Nanobody design against a Lactobacillus iners 3-dehydroquinate dehydratase family protein

Target sequence: MQNYEEIIFNNLEKRKVIINQKTTEPEIIAQALKCNNLSQMMEWRIDYYEHATEIDRLLALNQQIHQQAPQLQILTTFRSQKLGGKTELCSEDAYLNLVELLINFNFGTAIDIELDHTPDRVNDLIKKAKNKHLLIREYHN

Starting nanobody, numbered sequentially along the chain: QVQLQESGGGLVQAGGSLRLSCAASGSSSRFSAAGWYRQAPGKQREFVAISVSSITKYAGSVKGRFTISRDNAKNTVYLQMNSLEPEDTAVYYCNVFYGLDSYWGQGTQVTVSA

Structure prediction before any mutation:
């Protein structure tokens, strides 16, 4: 069975996604290929990736996903540990810095932004994502 | 404590070139990523360029004119700015990463006259 979720973006658009919670690069890529073959949007839970905090490995994996699944629509999500995520970060700013990198490096067509962080930084990330025409899931609670 | 020393800003005529430098000190580790942002008066700070390992990214407005590079031995990141336009006028900020923690320089003014 596929792990489904319905996502409501901040522009009120609704989409069904298949959740990718795989831990290894081959498994993450295999799930991305499956979603691409089904023409389904994928939520990539980056916090499940065993190397999620190794920026160079994360960027290389993203390049591989886009090369192998060029039409895949991706909601990119790093769920912080305080909200149930699977990777601990070394500081509050590390979450915000990671999300900014995901936006800057065009990881997906949609981005998850947790609202329960420094308000000025969160607002800046939302503005950056809007300027890049990303769909935004604002996450709280 | 991490300290950043920015240099290379100034006044230049349109079509000219400048090279910005940002030297990092105060950590025994090398930075994992480094980049440049800029802020014009009354505008939000905007992304210019970033370098992570062998991967670089540029804002569309500067692609082909600006080149980011690094000297790992000197723990320094550079921004070569060619074919400068008045729209490039801004305070330029260096941003370096140690892991996912980032540090910002104080900024250096670049002014491009017509």
């Amino acid at each position: 069975m596929q792990n489904y979720e319905e996502i409501i973006f901040n522009n009120l658009e609704k989409r069904k996604v298949i959740i990718n919670q795989k831990t290894t690069e081959p498994e993450i890529i295999a799930q991305a290929l499956k979603c691409n073959n089904l023409s389904q949007m994928m939520e990539w839970r980056i916090d499940y990736y065993e190397h999620a905090t190794e920026i160079d490995r994360l960027l290389a994996l993203n390049q591989q996903i886009h090369q192998q699944a060029p039409q895949l629509q991706i909601l990119t999500t790093f769920r912080s540990q305080k909200l149930g995520g699977k990777t601990e970060l070394c500081s509050e700013d590390a979450y915000l810095n990671l999300v900014e990198l995901l936006i800057n490096f065009n990881f997906g067509t949609a981005i998850d932004i947790e609202l329960d962080h420094t308000p000025d930084r969160v607002n800046d990330l939302i503005k950056k994502a809007k300027n890049k025409h990303l769909l935004i899931r604002e996450y709280h609670n | 404590q991490v300290q950043l020393q920015e240099s290379g800003g100034g006044l230049v005529q349109a079509g000219g070139s400048l090279r910005l430098s940002c030297a990092a000190s105060g950590s025994s580790s090398r930075f994992s990523a480094a980049g440049w942002y800029r802020q014009a008066p009354g505008k939000q700070r905007e992304f210019v360029a970033i370098s992570v390992s062998s991967i670089t990214k540029y804002a569309g407005s500067v692609k082909g004119r600006f080149t980011i590079s690094r000297d790992n031995a000197k723990n320094t990141v550079y921004l070569q700015m060619n074919s400068l336009e008045p729209e490039d006028t801004a305070v330029y900020y260096c941003n370096v990463f140690y892991g996912l923690d980032s540090y910002w320089g104080q900024g250096t003014q670049v002014t491009v006259s017509a």

All structures and outcomes described here are computed predictions, and none is an experimental measurement.

In trial 1, predicted binding after I50→L, L100→S and S102→I deteriorates sharply, and no reliable pose emerges. In the parent sequence, CDR2 residue I50 rests against target F105. In CDR3, L100 nestles among target T53, I55, A94 and L98, while its backbone and the S102 side chain hydrogen-bond to target N97. A small polar serine probably cannot fill leucine's largely hydrophobic site, though the other mutations may contribute.

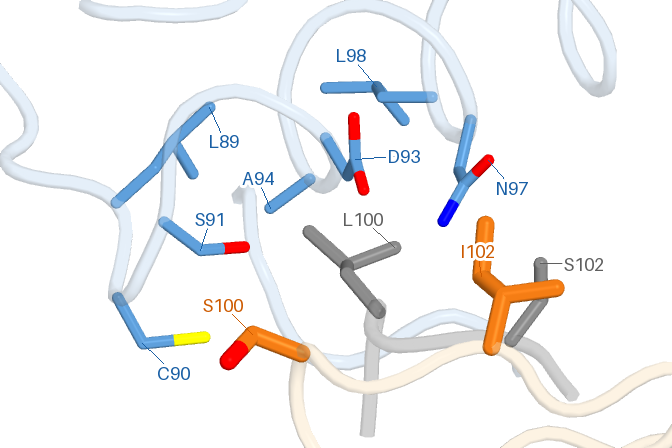
L100→S and S102→I overlaid on the parent pose near target A94, N97 and L98, with old side chains gray, new ones orange and target residues blue. Here and below, any dashes link polar atoms that lie close in one sampled model; the discussion ignores those that don't recur across predictions.

Trial 2, R30→S, V52→G and D101→S: a worse predicted binder, again without a dependable pose. Binder R30 in CDR1 has no stable target contact, and D101 only grazes target C90, S91, A94 and N97. V52 in CDR2 touches target I55, L59 and F105, so removing its side chain entirely is a plausible, though unproven, cause.

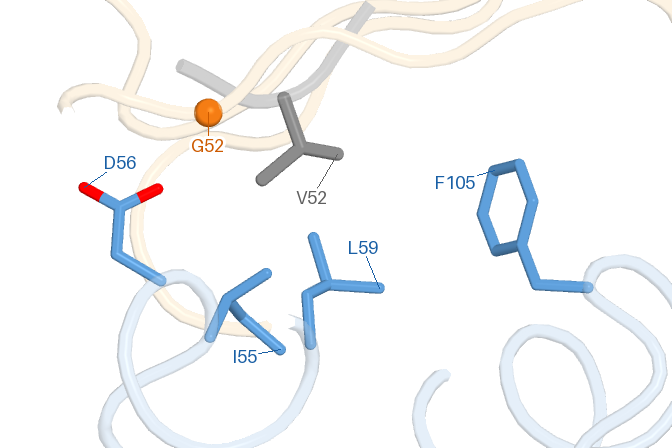
V52→G beside target I55, D56, L59 and F105.

For K57→R, L100→N and S102→D in trial 3, modelled binding is far lower, and the nanobody cannot be placed with confidence. Arginine keeps the long, positive character of CDR2 residue K57, which lies against target F105. The likelier problem is in CDR3, where a polar amide replaces the hydrophobic leucine and an acid replaces the serine bonded to target N97.

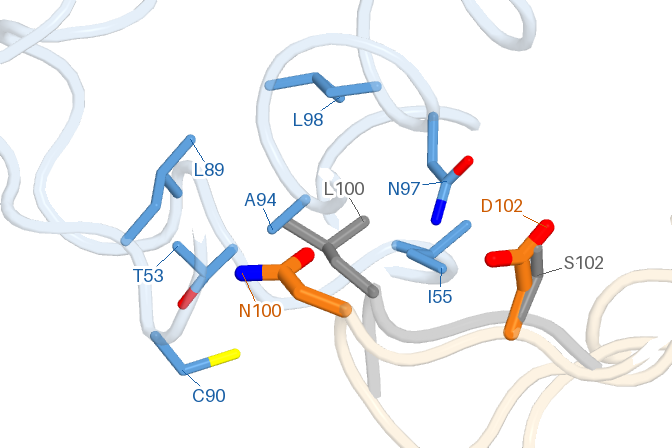
L100→N and S102→D overlaid on the parent pose near target I55, A94, N97 and L98.

Trial 4 tests A34→G, K57→R and D101→T, which together seem to help predicted binding. Binder position 34 in CDR1 makes no lasting target contact either way, R57 lies against target F105 as lysine did, and T101 brushes only target C90. Shedding a negative charge at the edge of the interface may help, but the contacts show no clear cause. All three mutations enter the parent sequence.

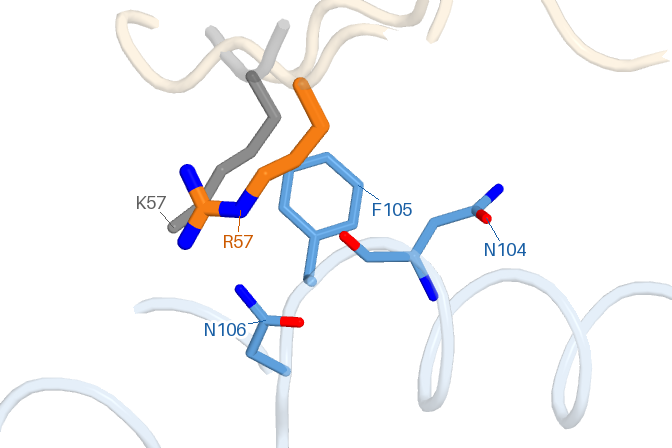
K57→R beside target N104, F105 and N106.

In trial 5, S53→Y, L100→T and S102→T lower computed binding steeply and leave no trustworthy pose. Binder S53 in CDR2 sits just within reach of target D56, where tyrosine would need much more room. Threonine at 100 is shorter and more polar than leucine, so poor filling of the site around target I55 and L98 is again a suspect.

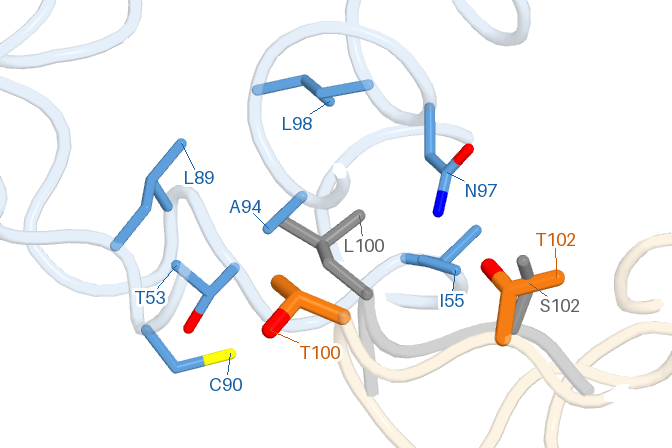
L100→T and S102→T overlaid on the parent pose near target I55, A94, N97 and L98.

Checked in silico in trial 6, R57→Q with S102→A looks like an upgrade. Binder Q57 keeps the contact with target F105 without carrying a charge, and V52 gains a contact with target D56. A102 gives up serine's hydrogen bond and only skims target N97, so that bond appears dispensable. Neither mutation can be credited alone, and both are carried forward.

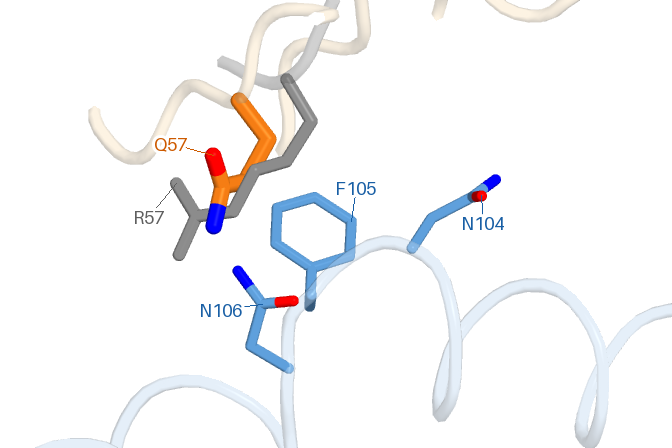
R57→Q beside target N104, F105 and N106.

In trial 7, predicted binding after Q57→K and A102→G deteriorates greatly. Binder K57 still meets target F105, G102 still skims target N97, and framework Y37 gains packing against target E100. These contacts do not explain the loss, although the restored charge or a more flexible CDR3 could be responsible.

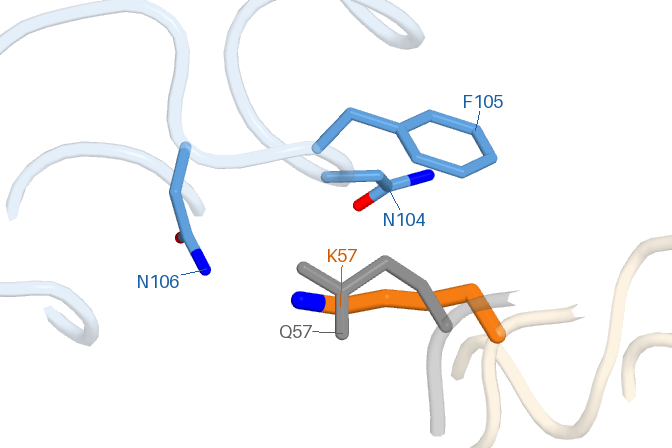
Q57→K beside target N104, F105 and N106.

Trial 8, L100→V alone: a much worse predicted binder, with no convincing pose. This isolates the binder leucine that sits among target T53, I55, A94 and L98. Valine is also hydrophobic, but it is shorter and branches next to the backbone, which suggests that the site needs leucine's reach and shape as well as its nonpolar character.

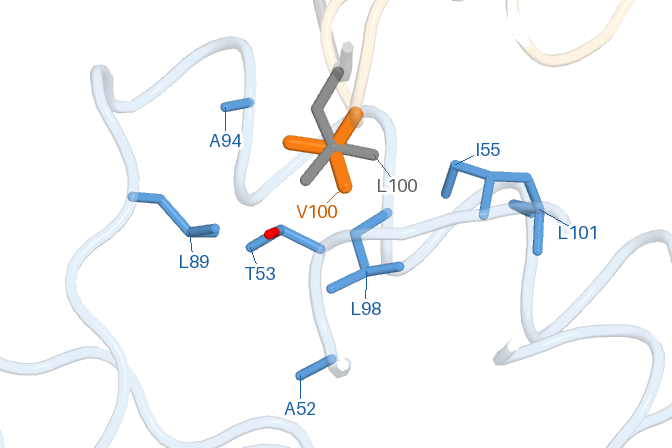
L100→V among target T53, I55, A94 and L98.

For F97→S, G99→K and L100→P in trial 9, modelled binding is far lower and the pose is unresolved. All three lie in CDR3, where F97 leans on target I55 and N97, and G99 just reaches target I55. Besides the lost aromatic ring and added charge, proline removes the leucine side chain and the backbone NH, which could disrupt the hydrogen bond to target N97.

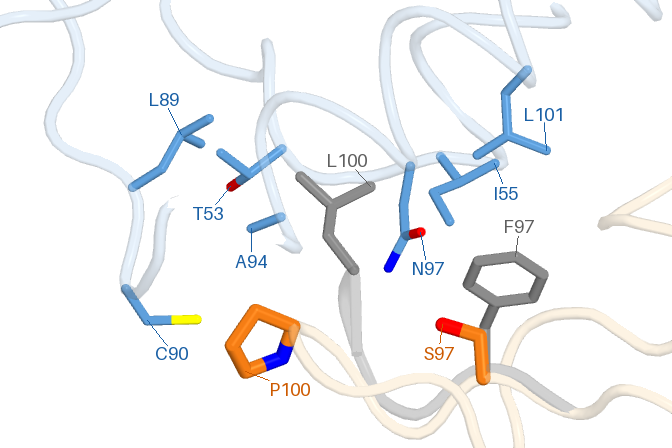
L100→P and F97→S overlaid on the parent pose near target I55, A94, N97 and L101.

Trial 10 tests I50→H, which seems to hurt predicted binding. The histidine lies against target F105, just as isoleucine does. Since the contact survives, the cost probably comes from its quality: a flat, polar ring may suit this hydrophobic spot less well than an aliphatic side chain.

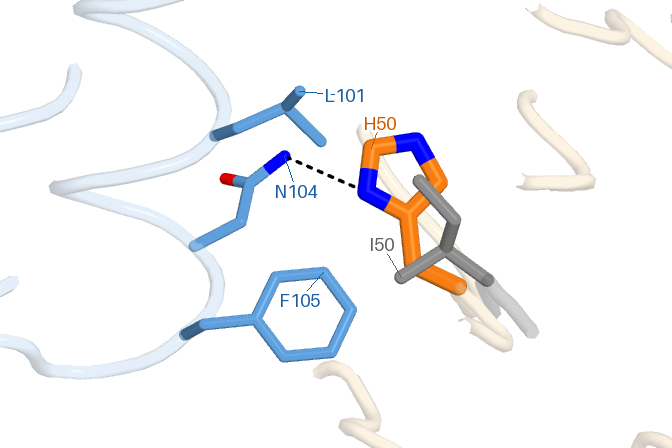
I50→H beside target L101, N104 and F105.

In trial 11, I55→G, Q57→R and G99→D lower computed binding. Binder I55 in CDR2 covers target L59, Q63 and F105, and glycine loses all of that, while binder V52 parts from target I55. R57 keeps target F105 and hydrogen-bonds to the backbone of target L59, and D99 only grazes target T53 and I55. Binder A33, Q44 and R45 gain contacts with target I55, N131 and K128 respectively, but these apparently cannot replace the lost hydrophobic packing.

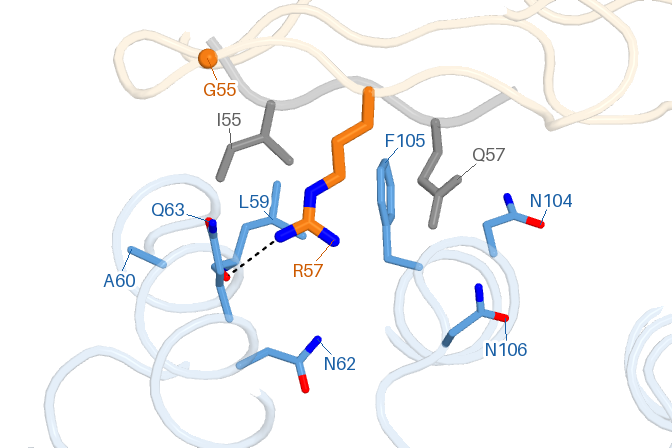
Q57→R and I55→G near target L59, Q63 and F105.

Checked in silico in trial 12, Q57→V with A102→T looks like a major downgrade. Binder V57 retains target F105, T102 both touches and hydrogen-bonds to target N97, and Y37 gains packing against target E100. The added contacts leave the loss unexplained, and either mutation could be responsible.

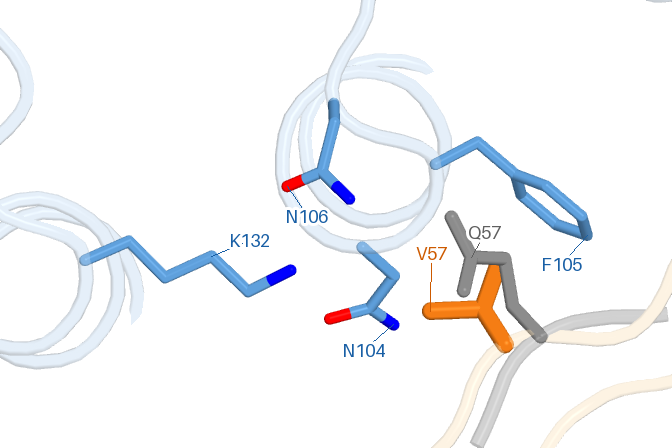
Q57→V beside target N104, F105 and N106.

In trial 13, predicted binding after V52→A improves. Valine touches target I55, D56, L59 and F105, whereas alanine keeps only F105, and binder I55 loses target Q63. In exchange, binder S53 hydrogen-bonds to target D56 and binder Q57 to target N106. The smaller side chain may let CDR2 settle where these bonds can form, although the glycine variant in trial 2 cautions against trimming further. A52 joins the parent sequence.

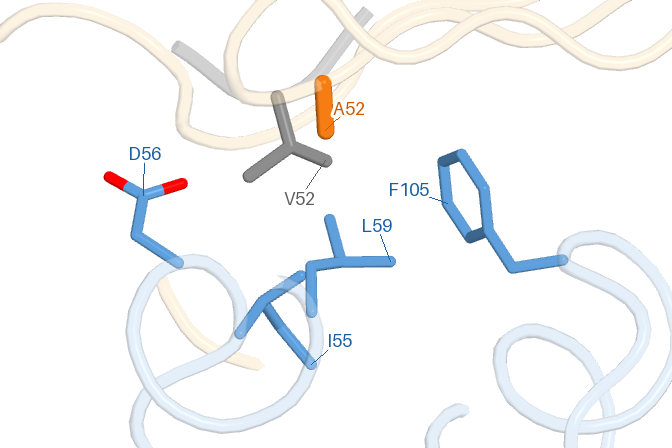
V52→A beside target I55, D56, L59 and F105.

Trial 14, S53→P and Q57→V: a worse predicted binder. Binder P53 rests against target D56 and V57 against target F105, but neither side chain can hydrogen-bond. The bonds to target D56 and N106 both disappear, which suggests that packing alone is not enough for this pair of positions.

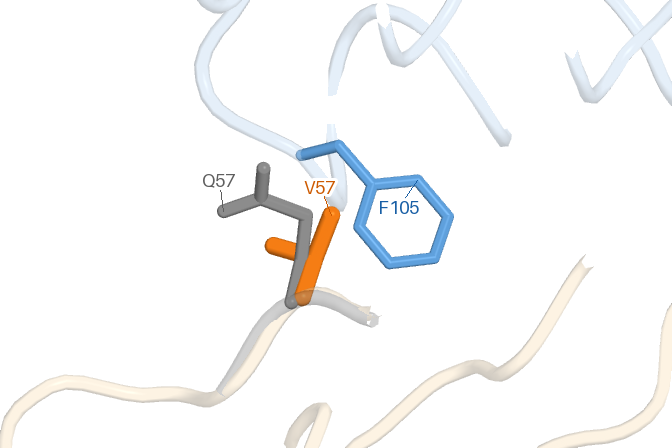
Q57→V beside target F105, with the parent binder overlaid on the new pose.

For S32→R in trial 15, modelled binding is much lower. The CDR1 serine only brushes target I55 and D56, while arginine forms salt bridges with target E54 and D56. Binder A33 and F97 gain target I55, and binder I55 gains target A60. However, binder A52 and I55 both lose target F105, and Q44 loses its hydrogen bond to target K127. Reaching the acidic residues seems to draw CDR2 away from more valuable hydrophobic contacts.

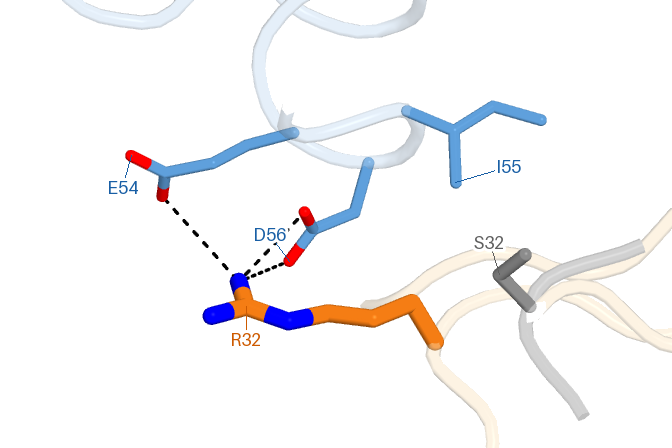
S32→R beside target E54, I55 and D56.

Trial 16 tests L100→A, which seems to hurt predicted binding badly. The nanobody adopts a different pose, with A100 against target H66 instead of in the site formed by target T53, I55, A94 and L98. As with valine, the result suggests that the full leucine side chain anchors the binder's orientation.

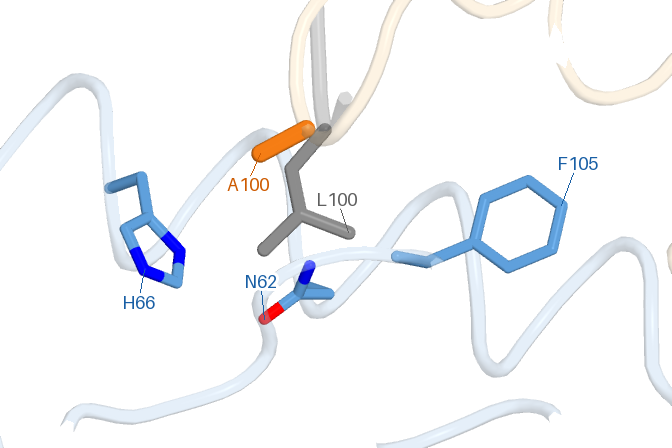
L100→A near target N62, H66 and F105, with the parent binder overlaid on the new pose.

In trial 17, S53→K lowers computed binding sharply and shifts the pose. Despite its opposite charge, the lysine forms no salt bridge with target D56, instead lying against it with a backbone hydrogen bond. Binder A33, Q44 and F47 gain target I55, N131 and F105 respectively, but Y37 and Q44 lose their hydrogen bonds to target E100 and K127, and A52 loses target F105. Lysine is probably too long for the space that serine occupies.

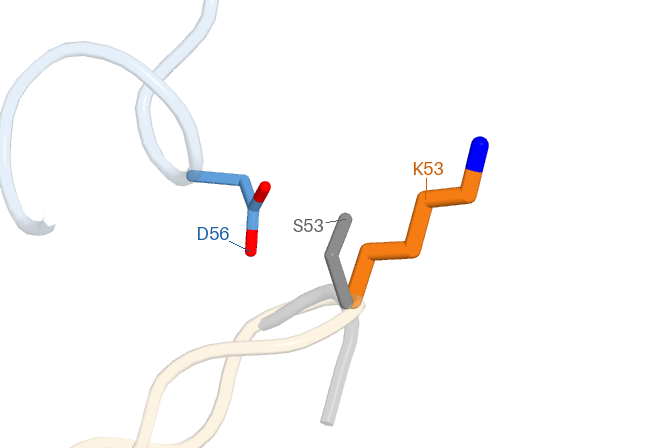
S53→K beside target D56, with the parent binder overlaid on the new pose.

Checked in silico in trial 18, S53→G with A102→F looks like a large downgrade, and no credible pose is found. Glycine removes the binder hydroxyl that bonds to target D56, while phenylalanine puts a bulky ring where alanine just reaches target N97. Either the lost bond or crowding could account for the result.

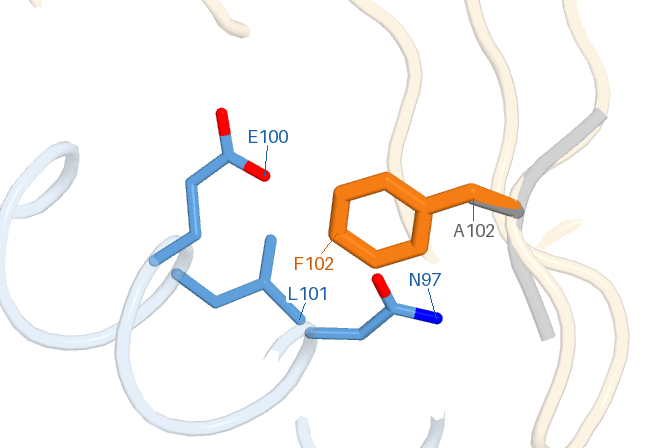
A102→F overlaid on the parent pose near target N97, E100 and L101.

The best design overall comes from trial 13 and carries A34→G, V52→A, K57→Q, D101→T and S102→A. It is predicted to bind far better than the starting nanobody, with a confidently modelled interface.

Final sequence: QVQLQESGGGLVQAGGSLRLSCAASGSSSRFSAGGWYRQAPGKQREFVAISASSITQYAGSVKGRFTISRDNAKNTVYLQMNSLEPEDTAVYYCNVFYGLTAYWGQGTQVTVSA

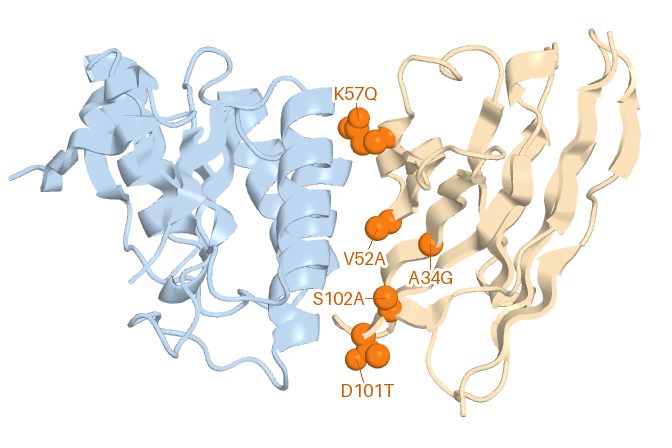
The final complex, with the target pale blue, the binder pale orange and side chains that differ from the start as orange spheres.

The predictions favor a binder that covers two hydrophobic areas of this target. One, formed by target T53, I55, A94 and L98, takes leucine at binder position 100, with a backbone hydrogen bond to target N97 and binder F97 alongside on target N97 and L101. The other, around target F105 and L59, suits aliphatic side chains: isoleucine at binder positions 50 and 55, and a small alanine at 52.

Around these areas, the predictions favor neutral polar partners, with binder S53 bonding to target D56 and Q57 to target N106, and they favor alanine at 102, though only from combined mutations. The framework also takes part, through untested contacts of binder Y37 with target E100 and N104, F47 with target N104, and Q44 with target K127. The changes to avoid are shortening L100, placing histidine at 50, stripping the side chain from 55, and reaching for the target's acidic residues with long basic side chains at 32 or 53. In these models, new polar contacts do not pay when they come at the expense of the hold on target F105.